# Nanobody recognition of a Flavobacterium DUF6150 protein

The target is a DUF6150 family protein from Flavobacterium: MKKILFTTCFLISFCGYSQEYHIDNTNINSFKVYEVNAPEQADVFVFFVKNKGQINKKYCWFIGKRTATSSPIRYVYFPQQADLKIYRVKIKEQAGYKKGG

The starting binder is a nanobody, numbered sequentially rather than by an antibody scheme: QVQLVESGGGLVQAGGSLRLSCAASGRTSGIIAMGWYRQAPGKQRELVAAIDTDGTTDYGDFVKGRFTISRGNAKNTVYLQMNSLSVEDTAVYYCAADGLDVEDGDYASIKLKDYWGQGTQVTVSS

Modelled complex:
Amino acid sequence: MKKILFTTCFLISFCGYSQEYHIDNTNINSFKVYEVNAPEQADVFVFFVKNKGQINKKYCWFIGKRTATSSPIRYVYFPQQADLKIYRVKIKEQAGYKKGG
Amino acid sequence: QVQLVESGGGLVQAGGSLRLSCAASGRTSGIIAMGWYRQAPGKQRELVAAIDTDGTTDYGDFVKGRFTISRGNAKNTVYLQMNSLSVEDTAVYYCAADGLDVEDGDYASIKLKDYWGQGTQVTVSS
């Protein structure tokens, strides 16, 4: 995990916080996702973690309460409005498949 | 943890109108869309109308402009205005909501869950 070198170097840039989200269904700027039931319909596979300390790679997502480092995310009803269609996986090694795997 | 209560169904003559209402209660902050489905005897349940939190709507093909979904001022209520009704519209109409569900604060278990009302009968007579 390369977290320490880049995270420390980019304290102002916040290079790791894009994997930490909070739900904000009213914010027009929230990152819009649609969760698919079949892997072939997804843009990328995502593994959900229980706390932000478990984020150790891209597409390993923590969703929690709003914090200074979390970004707004919302689930959309219409798939064509999503910025990203995700497939939830139960194996962390599968996070990022179809985009970086 | 969301309850949906429909009202406004009943008997109406062909060519007439009805307005259905659905009120959501409980943990409504996670709702991302509400809508109406219908089921006639021997048929599969089908989408009538849906509206999301941005006000974007979708309608079943059979609606052909006759029905309009809208949201109430409190945003936990949706309405279905049904005009130009025909016998083919006779069905049980169900309010539905899609909402985010989080098990005991465990966001790793977050998922969309469908919530359904008990249904309200609409009967169109000739």
């Amino acid at each position: 995990m390369k977290k320490i070198l880049f995270t420390t170097c980019f304290l102002i840039s916040f290079c790791g916080y894009s994997q930490e989200y909070h739900i904000d269904n009213t914010n027009i700027n929230s990152f819009k996702v649609y969760e698919v039931n079949a892997p072939e319909q997804a843009d990328v596979f995502v593994f959900f973690v229980k706390n932000k300390g478990q984020i150790n790679k891209k597409y390993c997502w923590f969703i929690g309460k709003r914090t200074a480092t979390s970004s707004p995310i919302r689930y959309v009803y219409f798939p064509q409005q999503a910025d990203l269609k995700i497939y939830r996986v139960k194996i962390k090694e599968q996070a990022g498949y179809k985009k970086g795997g | 943890q969301v309850q949906l209560v429909e009202s406004g169904g009943g008997l109406v003559q062909a060519g007439g109108s009805l307005r259905l209402s659905c009120a959501a209660s409980g943990r409504t902050s996670g709702i991302i869309a509400m809508g109406w489905y219908r089921q006639a005897p021997g048929k599969q349940r089908e989408l009538v109308a849906a509206i999301d939190t941005d006000g974007t709507t979708d309608y079943g093909d059979f609606v052909k402009g006759r029905f309009t979904i809208s949201r109430g001022n409190a945003k936990n209520t949706v309405y279905l205005q049904m005009n130009s009704l025909s016998v083919e519209d006779t069905a049980v109409y169900y309010c539905a909501a899609d909402g985010l569900d989080v098990e005991d604060g465990d966001y790793a278990s977050i998922k969309l869950k469908d919530y359904w009302g008990q249904g309200t009968q609409v009967t169109v007579s000739s």

Every binding outcome here is computed from a predicted structure of the interface, and nothing is measured.

## D58→W and A108→E

Together, D58→W and A108→E are predicted to destabilize the complex greatly. In the starting binder, D58 in CDR2 rests against target F78, while A108 in CDR3 lies against target K50 and makes a backbone hydrogen bond to target R88. The mutant cannot be placed reliably, so its contacts offer no explanation. The starting design remains the incumbent.

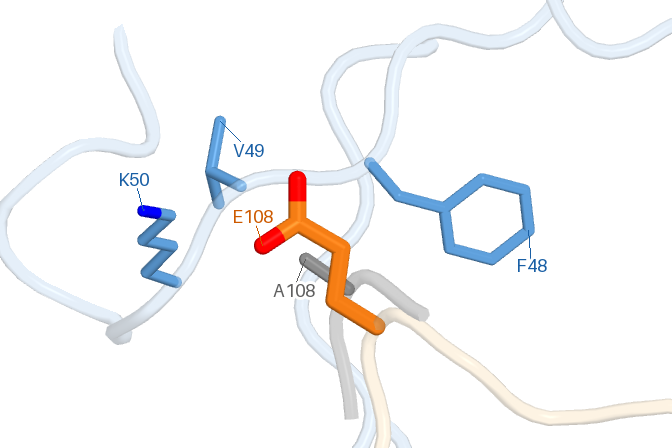
A108→E beside target F48, V49 and K50, with the old side chain gray, the new one orange and target residues blue. Throughout, dashed lines are the polar contacts of just the one model drawn; some don't hold up in repeat predictions, and the text doesn't count them.

## D98→T and A108→S

With D98→T and A108→S, predicted affinity is much higher, and this mutant becomes the incumbent. Both CDR3 positions keep their partners: target Y77 for T98, and target K50 and R88 for S108. Binder I110 gains contact with target Y75, while binder A50 leaves Y77. Removing a charge beside an aromatic ring plausibly lowers the cost of shedding water, but neither mutation is tested alone.

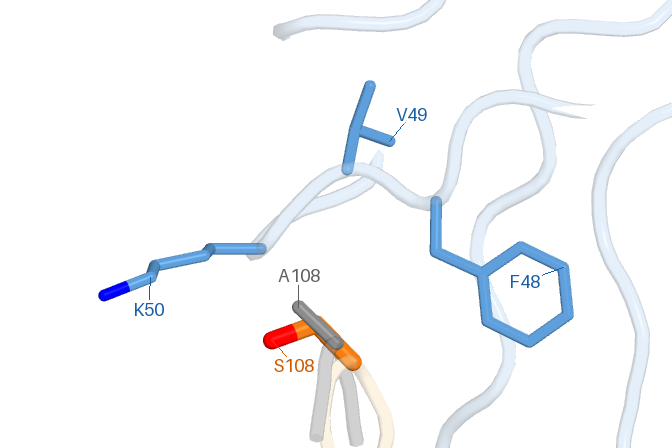
A108→S beside target F48, V49 and K50.

## Y107→T and S108→E

The pair Y107→T and S108→E comes out behind in the prediction. Binder Y107 covers target I63 and G64; threonine instead meets target F62 and I63 and hydrogen-bonds to the backbone of target V49. Binder E108 keeps the serine's contacts without forming a salt bridge to target K50. Nearby, binder I110 trades target I23 and F48 for I63, suggesting that the loop sits less well.

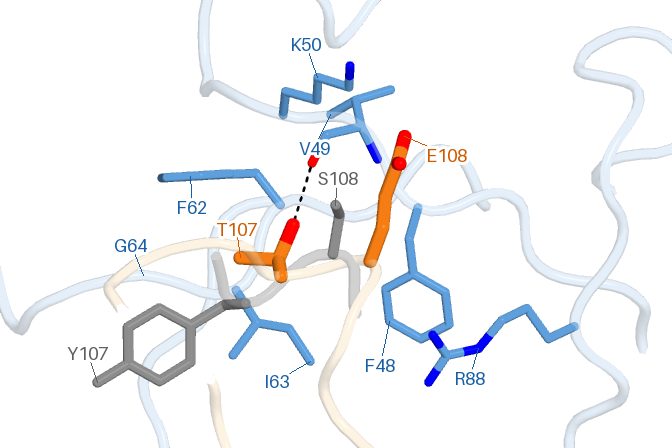
Y107→T and S108→E among target V49, K50, F62, I63 and G64.

## D54→E, T98→I, D106→E and I110→V

The calculation disfavors D54→E, T98→I, D106→E and I110→V as a set. Binder E54 preserves a salt bridge with target R74, and I98 stays against target Y77, while E106 loses a marginal contact with target K50. Binder V110 retains the backbone hydrogen bond to target R88 but no longer reaches target I23, F48 or Y75. That lost hydrophobic packing is the likeliest cost.

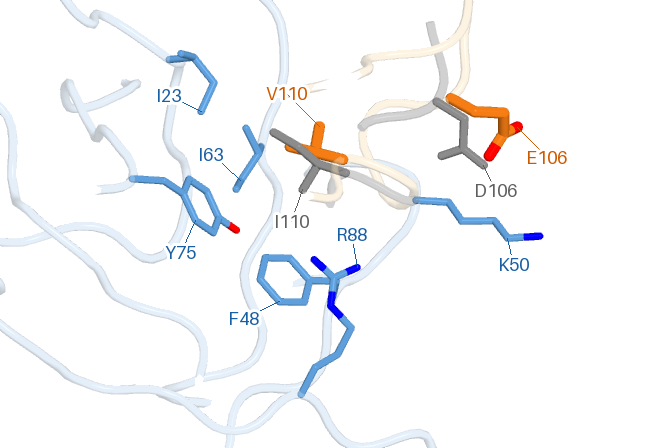
I110→V and D106→E with target I23, F48, K50, Y75 and R88.

## G30→A and I32→V

Predicted affinity is lower with the CDR1 mutations G30→A and I32→V. Binder position 30 only grazes target N25 in either form. Binder I32 sits against target V76 and Y77, whereas the shorter valine merely brushes target Y75 and Y77. The isoleucine's reach seems to matter, and a new hydrogen bond from binder S108 to target K50 does not compensate.

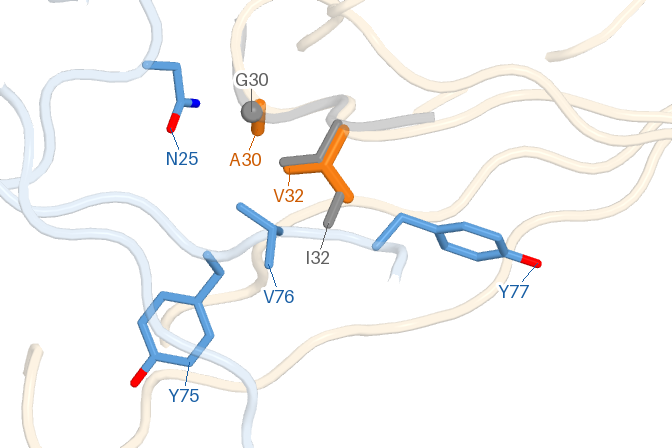
I32→V and G30→A near target N25, Y75, V76 and Y77.

## I32→R, T57→F, K111→T and L112→M

Combining I32→R, T57→F, K111→T and L112→M is computed to be strongly unfavorable. Binder R32 leaves target V76 and Y77 for target N25 and a hydrogen bond to the backbone of target Y75. It also brings positive charge close to target R74, so repulsion may compound the lost packing. The other changes look milder: binder F57 and T111 skim target F78 and R88 respectively, and M112 keeps the leucine's contact with Y75.

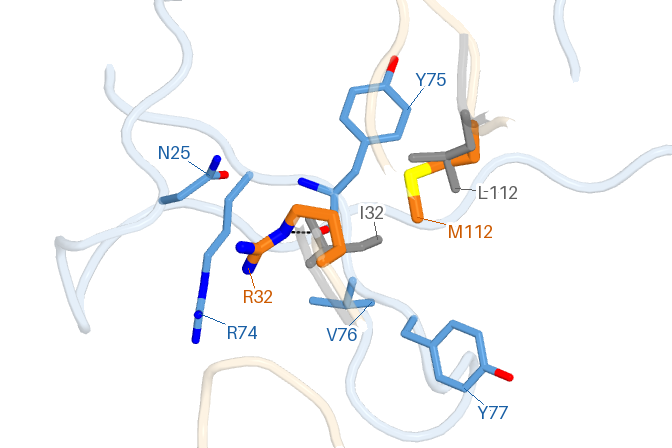
I32→R and L112→M with target N25 and R74 through Y77.

## G30→R and Y107→A

The mutant carrying G30→R and Y107→A falls behind the incumbent in the prediction. Binder R30 loses the glycine's faint contact with target N25 and finds no lasting partner. Binder A107 still meets target I63 but not G64. A methyl group probably cannot cover this target loop as a broad aromatic ring does, although the arginine may share the blame.

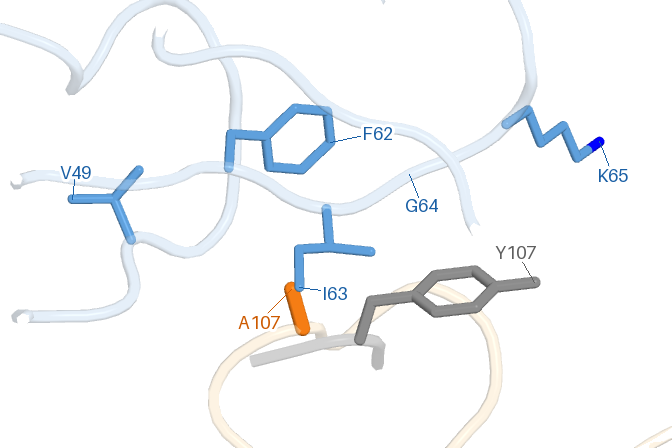
Y107→A beside target F62, I63, G64 and K65.

## A33→F, L100→F, S108→T and S109→T

Predicted affinity is far lower after A33→F, L100→F, S108→T and S109→T. In the incumbent, A33 abuts target Y77, L100 spans target I23 and Y75, S108 engages target K50 and R88, and S109 grazes R88. No dependable arrangement emerges for the mutant. Crowding by the new rings is conceivable, but there are no contacts to confirm it.

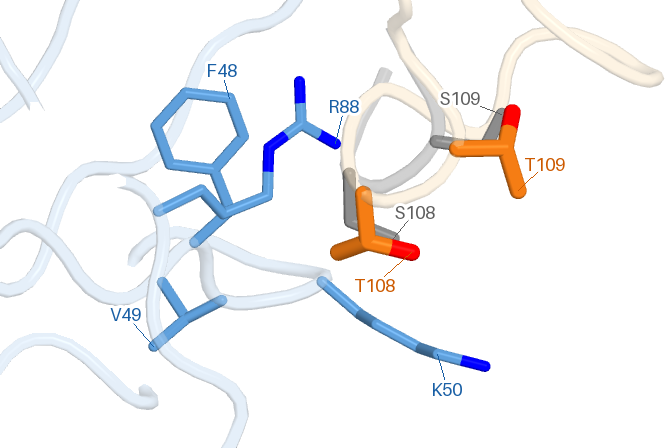
S108→T and S109→T near target F48, V49, K50 and R88.

## T56→D and L100→W

The calculation strongly disfavors T56→D with L100→W. Binder D56 keeps the threonine's contact with target F78 and its hydrogen bond to target Q81. Binder W100 holds target I23 but loses target Y75, and binder I110 slips off target F48. The indole may be too bulky for the leucine's place, and a new charge beside F78 could add to the penalty.

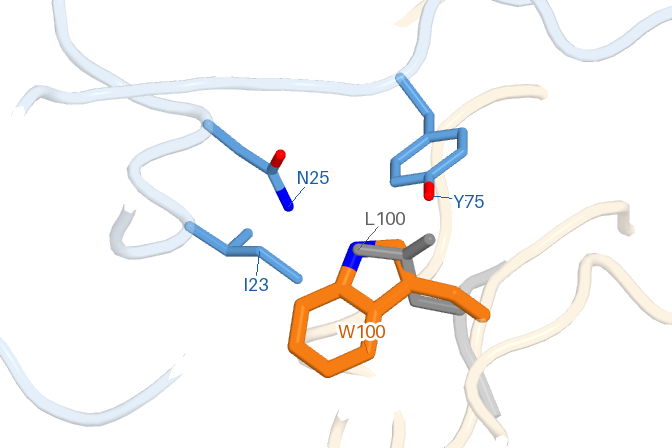
L100→W with target I23, N25 and Y75.

## A33→F and L100→W

Pairing A33→F with L100→W is predicted to destabilize the complex severely. The original alanine touches target Y77 and the leucine touches target I23 and Y75, but the mutant's placement is too uncertain to show what replaces these contacts. Aromatic residues at binder positions 33 and 100 again accompany a large loss, hinting at limited room around the target's tyrosines.

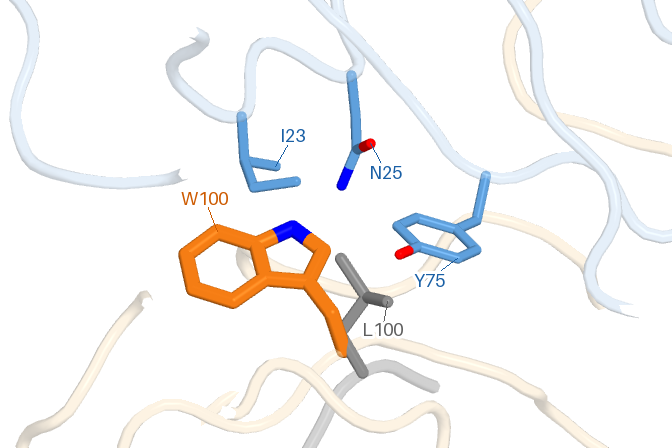
L100→W shown near target I23, N25 and Y75.

## I32→V, D58→P, D106→E and S108→K

With I32→V, D58→P, D106→E and S108→K, the binder comes out far behind in the prediction. The replaced residues meet target V76, Y77, F78, K50 and R88, and the mutant has no trustworthy binding geometry. Chemistry offers only possibilities: valine shortens a hydrophobic contact, proline may distort CDR2, and lysine could repel target K50 and R88.

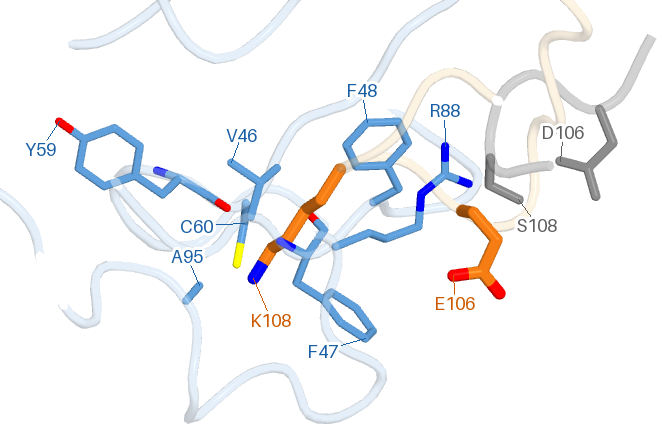
S108→K and D106→E, laid onto the incumbent's pose, with target F47, F48, Y59 and R88.

## S29→Y, D58→G, L112→P and D114→K

The set S29→Y, D58→G, L112→P and D114→K is computed to be highly unfavorable. Binder Y29 and K114 find no stable partner, G58 retains only a trace of contact with target F78, and P112 still meets target Y75. Elsewhere, binder I32 loses target Y77 and binder I110 loses target F48, although binder Y37, A50 and T56 gain contacts. Proline may reshape CDR3, but its effect is not isolated.

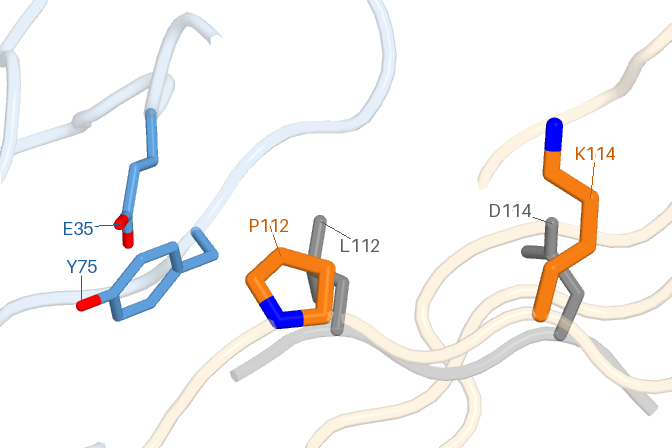
L112→P and D114→K with target E35 and Y75.

## T53→S, Y107→N, S108→T and L112→G

Much lower predicted affinity follows T53→S, Y107→N, S108→T and L112→G. In the incumbent, T53 brushes target R74, Y107 covers target I63 and G64, S108 meets target K50 and R88, and L112 leans on target Y75. The mutant settles into no credible orientation, so blaming the removal of the large tyrosine and leucine side chains remains conjecture.

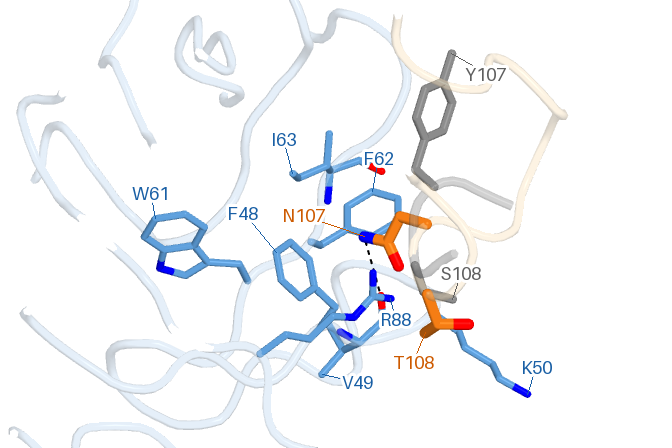
Y107→N and S108→T among target F48, K50, F62, I63 and R88.

## D58→E, T98→R, G99→A and L112→M

The combination of D58→E, T98→R, G99→A and L112→M is disfavored by the calculation. Binder E58, R98 and M112 keep target F78, Y77 and Y75 respectively, and A99, like the glycine, has no regular partner. Binder A50 even regains Y77, and binder S108 hydrogen-bonds to target K50. The contacts do not explain the loss, though returning a charge to position 98 may be costly.

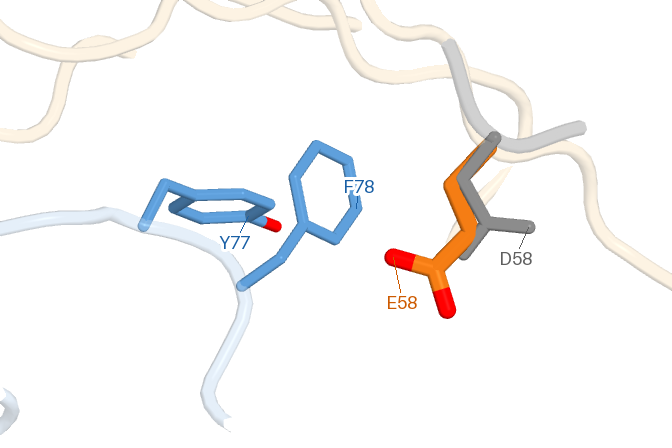
D58→E beside target Y77 and F78.

## D58→I and S108→Y

Introducing D58→I and S108→Y is predicted to destabilize the complex. Binder I58 lies against target F78 as the aspartate does. Binder Y108 spreads over target F48, V49 and K50 but gives up the backbone hydrogen bond to target R88. The added surface may be a poor exchange for a bond that helps align CDR3 with a target strand.

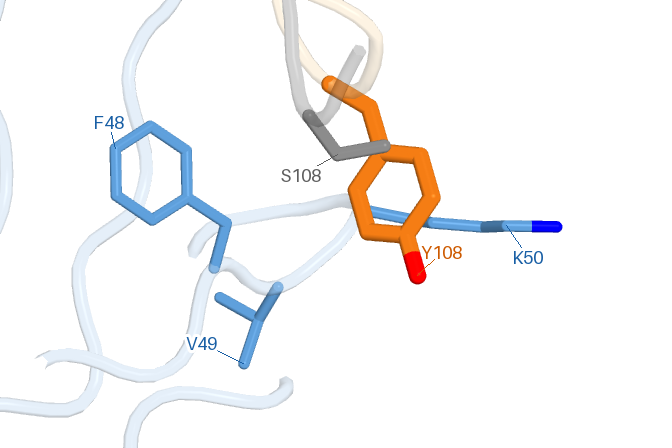
S108→Y with target F48, V49 and K50.

## D58→G, V102→I, E103→P and S109→K

The mutant with D58→G, V102→I, E103→P and S109→K comes out ahead in the prediction and becomes the incumbent. Binder G58 largely withdraws from target F78, K109 grazes target R88 as the serine does, and positions 102 and 103 remain without lasting contacts.

The gains appear elsewhere: binder framework residue Y37 hydrogen-bonds to target Y77, binder A50 returns to that ring, and binder T56 settles against target Q81. Glycine may let this face of the nanobody approach more closely. The same gains appear in the earlier, disfavored D58→G mutant, however, so they are not sufficient, and the CDR3 mutations may also contribute.

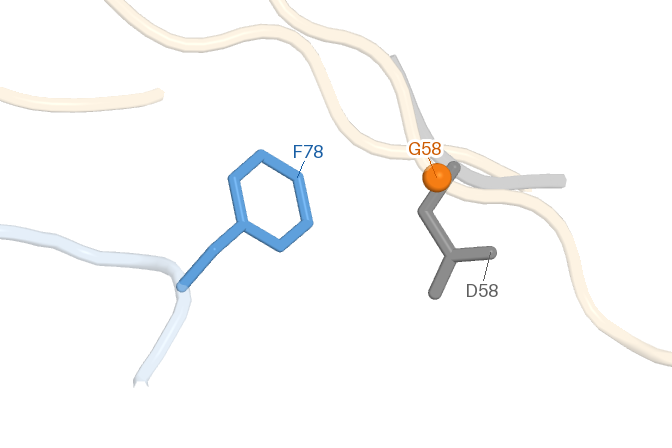
D58→G beside target F78.

## A33→I, G99→A, D101→E and D104→G

Against the new incumbent, A33→I, G99→A, D101→E and D104→G are computed to be very unfavorable. Binder I33 reaches target F78 as well as Y77, but binder A50 loses Y77 and binder D52 loses F78, as though the larger side chain displaces its neighbors. The mutated CDR3 positions have no persistent target partners before or after, although they could alter the loop's shape.

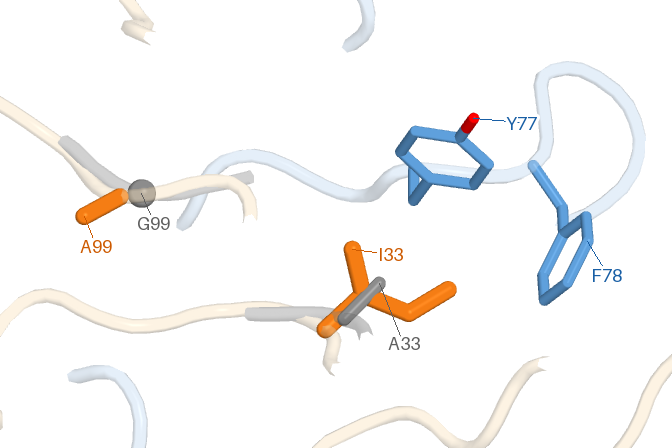
A33→I and G99→A with target Y77 and F78.

## G58→E, T98→N, L100→Q and L112→D

The prediction puts G58→E, T98→N, L100→Q and L112→D far behind. Binder E58 restores contact with target F78 and N98 stays on target Y77, which binder A50 loses. Binder Q100 keeps target Y75 but releases target I23, while D112 leaves Y75. Replacing both leucines with polar residues probably deprives this hydrophobic patch of a matching surface.

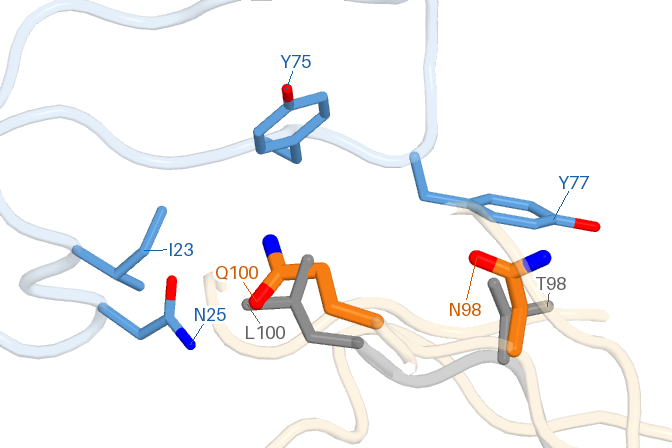
L100→Q and T98→N near target I23, N25, Y75 and Y77.

## I110→F and L112→F

Together, I110→F and L112→F are strongly disfavored by the calculation. Binder F110 exchanges target I23 for I63 while keeping target F48, Y75 and the backbone bond to R88; F112 remains on Y75. However, binder I32 loses target Y77, binder L100 loses Y75, and binder S108 loses its backbone bond to R88. The rings appear to fit only by disturbing the surrounding interface.

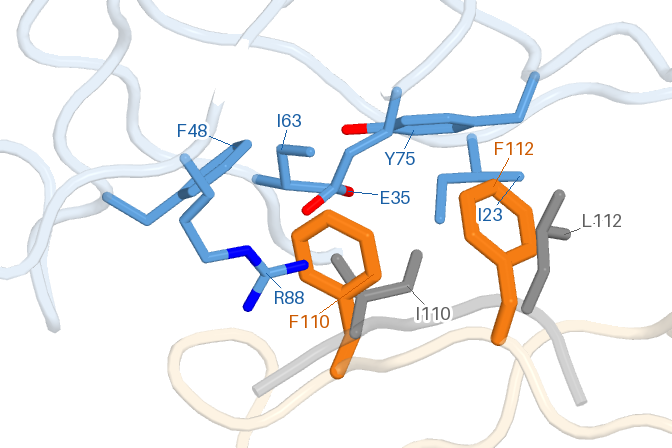
I110→F and L112→F among target I23, F48, I63, Y75 and R88.

## The resulting design

The best design overall carries D58→G, D98→T, V102→I, E103→P, A108→S and S109→K: QVQLVESGGGLVQAGGSLRLSCAASGRTSGIIAMGWYRQAPGKQRELVAAIDTDGTTGYGDFVKGRFTISRGNAKNTVYLQMNSLSVEDTAVYYCAATGLDIPDGDYSKIKLKDYWGQGTQVTVSS

Its predicted affinity is much higher than that of the starting nanobody, and its interface is modelled with moderate confidence.

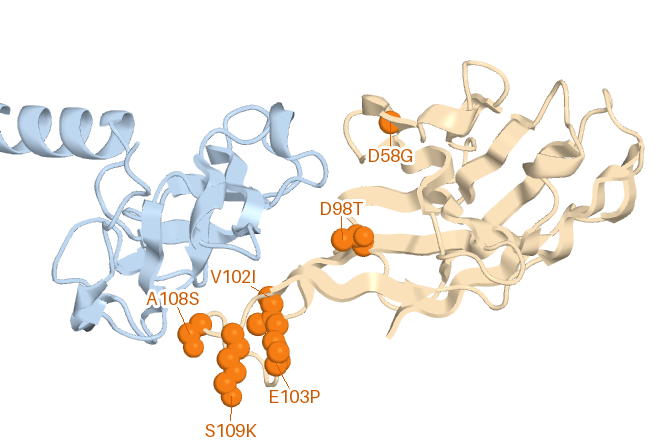
The whole final complex, with the target pale blue, the binder pale orange and side chains that differ from the start as orange spheres.

## What the target wants from a binder

The predictions favor a close fit around target Y75, Y77 and F78. Binder I32, the small A33 and A50, and the neutral T98 surround Y77, with binder Y37 supplying a hydrogen bond. Binder D52 and T56 meet F78, and glycine can serve at position 58. Branched aliphatic side chains at binder L100, I110 and L112 cover the patch formed by target I23, F48 and Y75, while the ring of binder Y107 lies over target I63 and G64.

Polar contacts complete the favored interface. Binder S108 and I110 make backbone hydrogen bonds to target R88, and binder T56 hydrogen-bonds to target Q81. Binder D54 and D106 form salt bridges with target R74 and K50 respectively.

The calculations tend to disfavor bulk at binder positions 33 and 108, charge at 32 or 98, shorter side chains at 32, 107 or 110, and aromatic or polar replacements in the aliphatic cluster. Because every mutant combines several mutations, these preferences are inferences. Their common theme is that a new contact seldom pays when it displaces existing ones.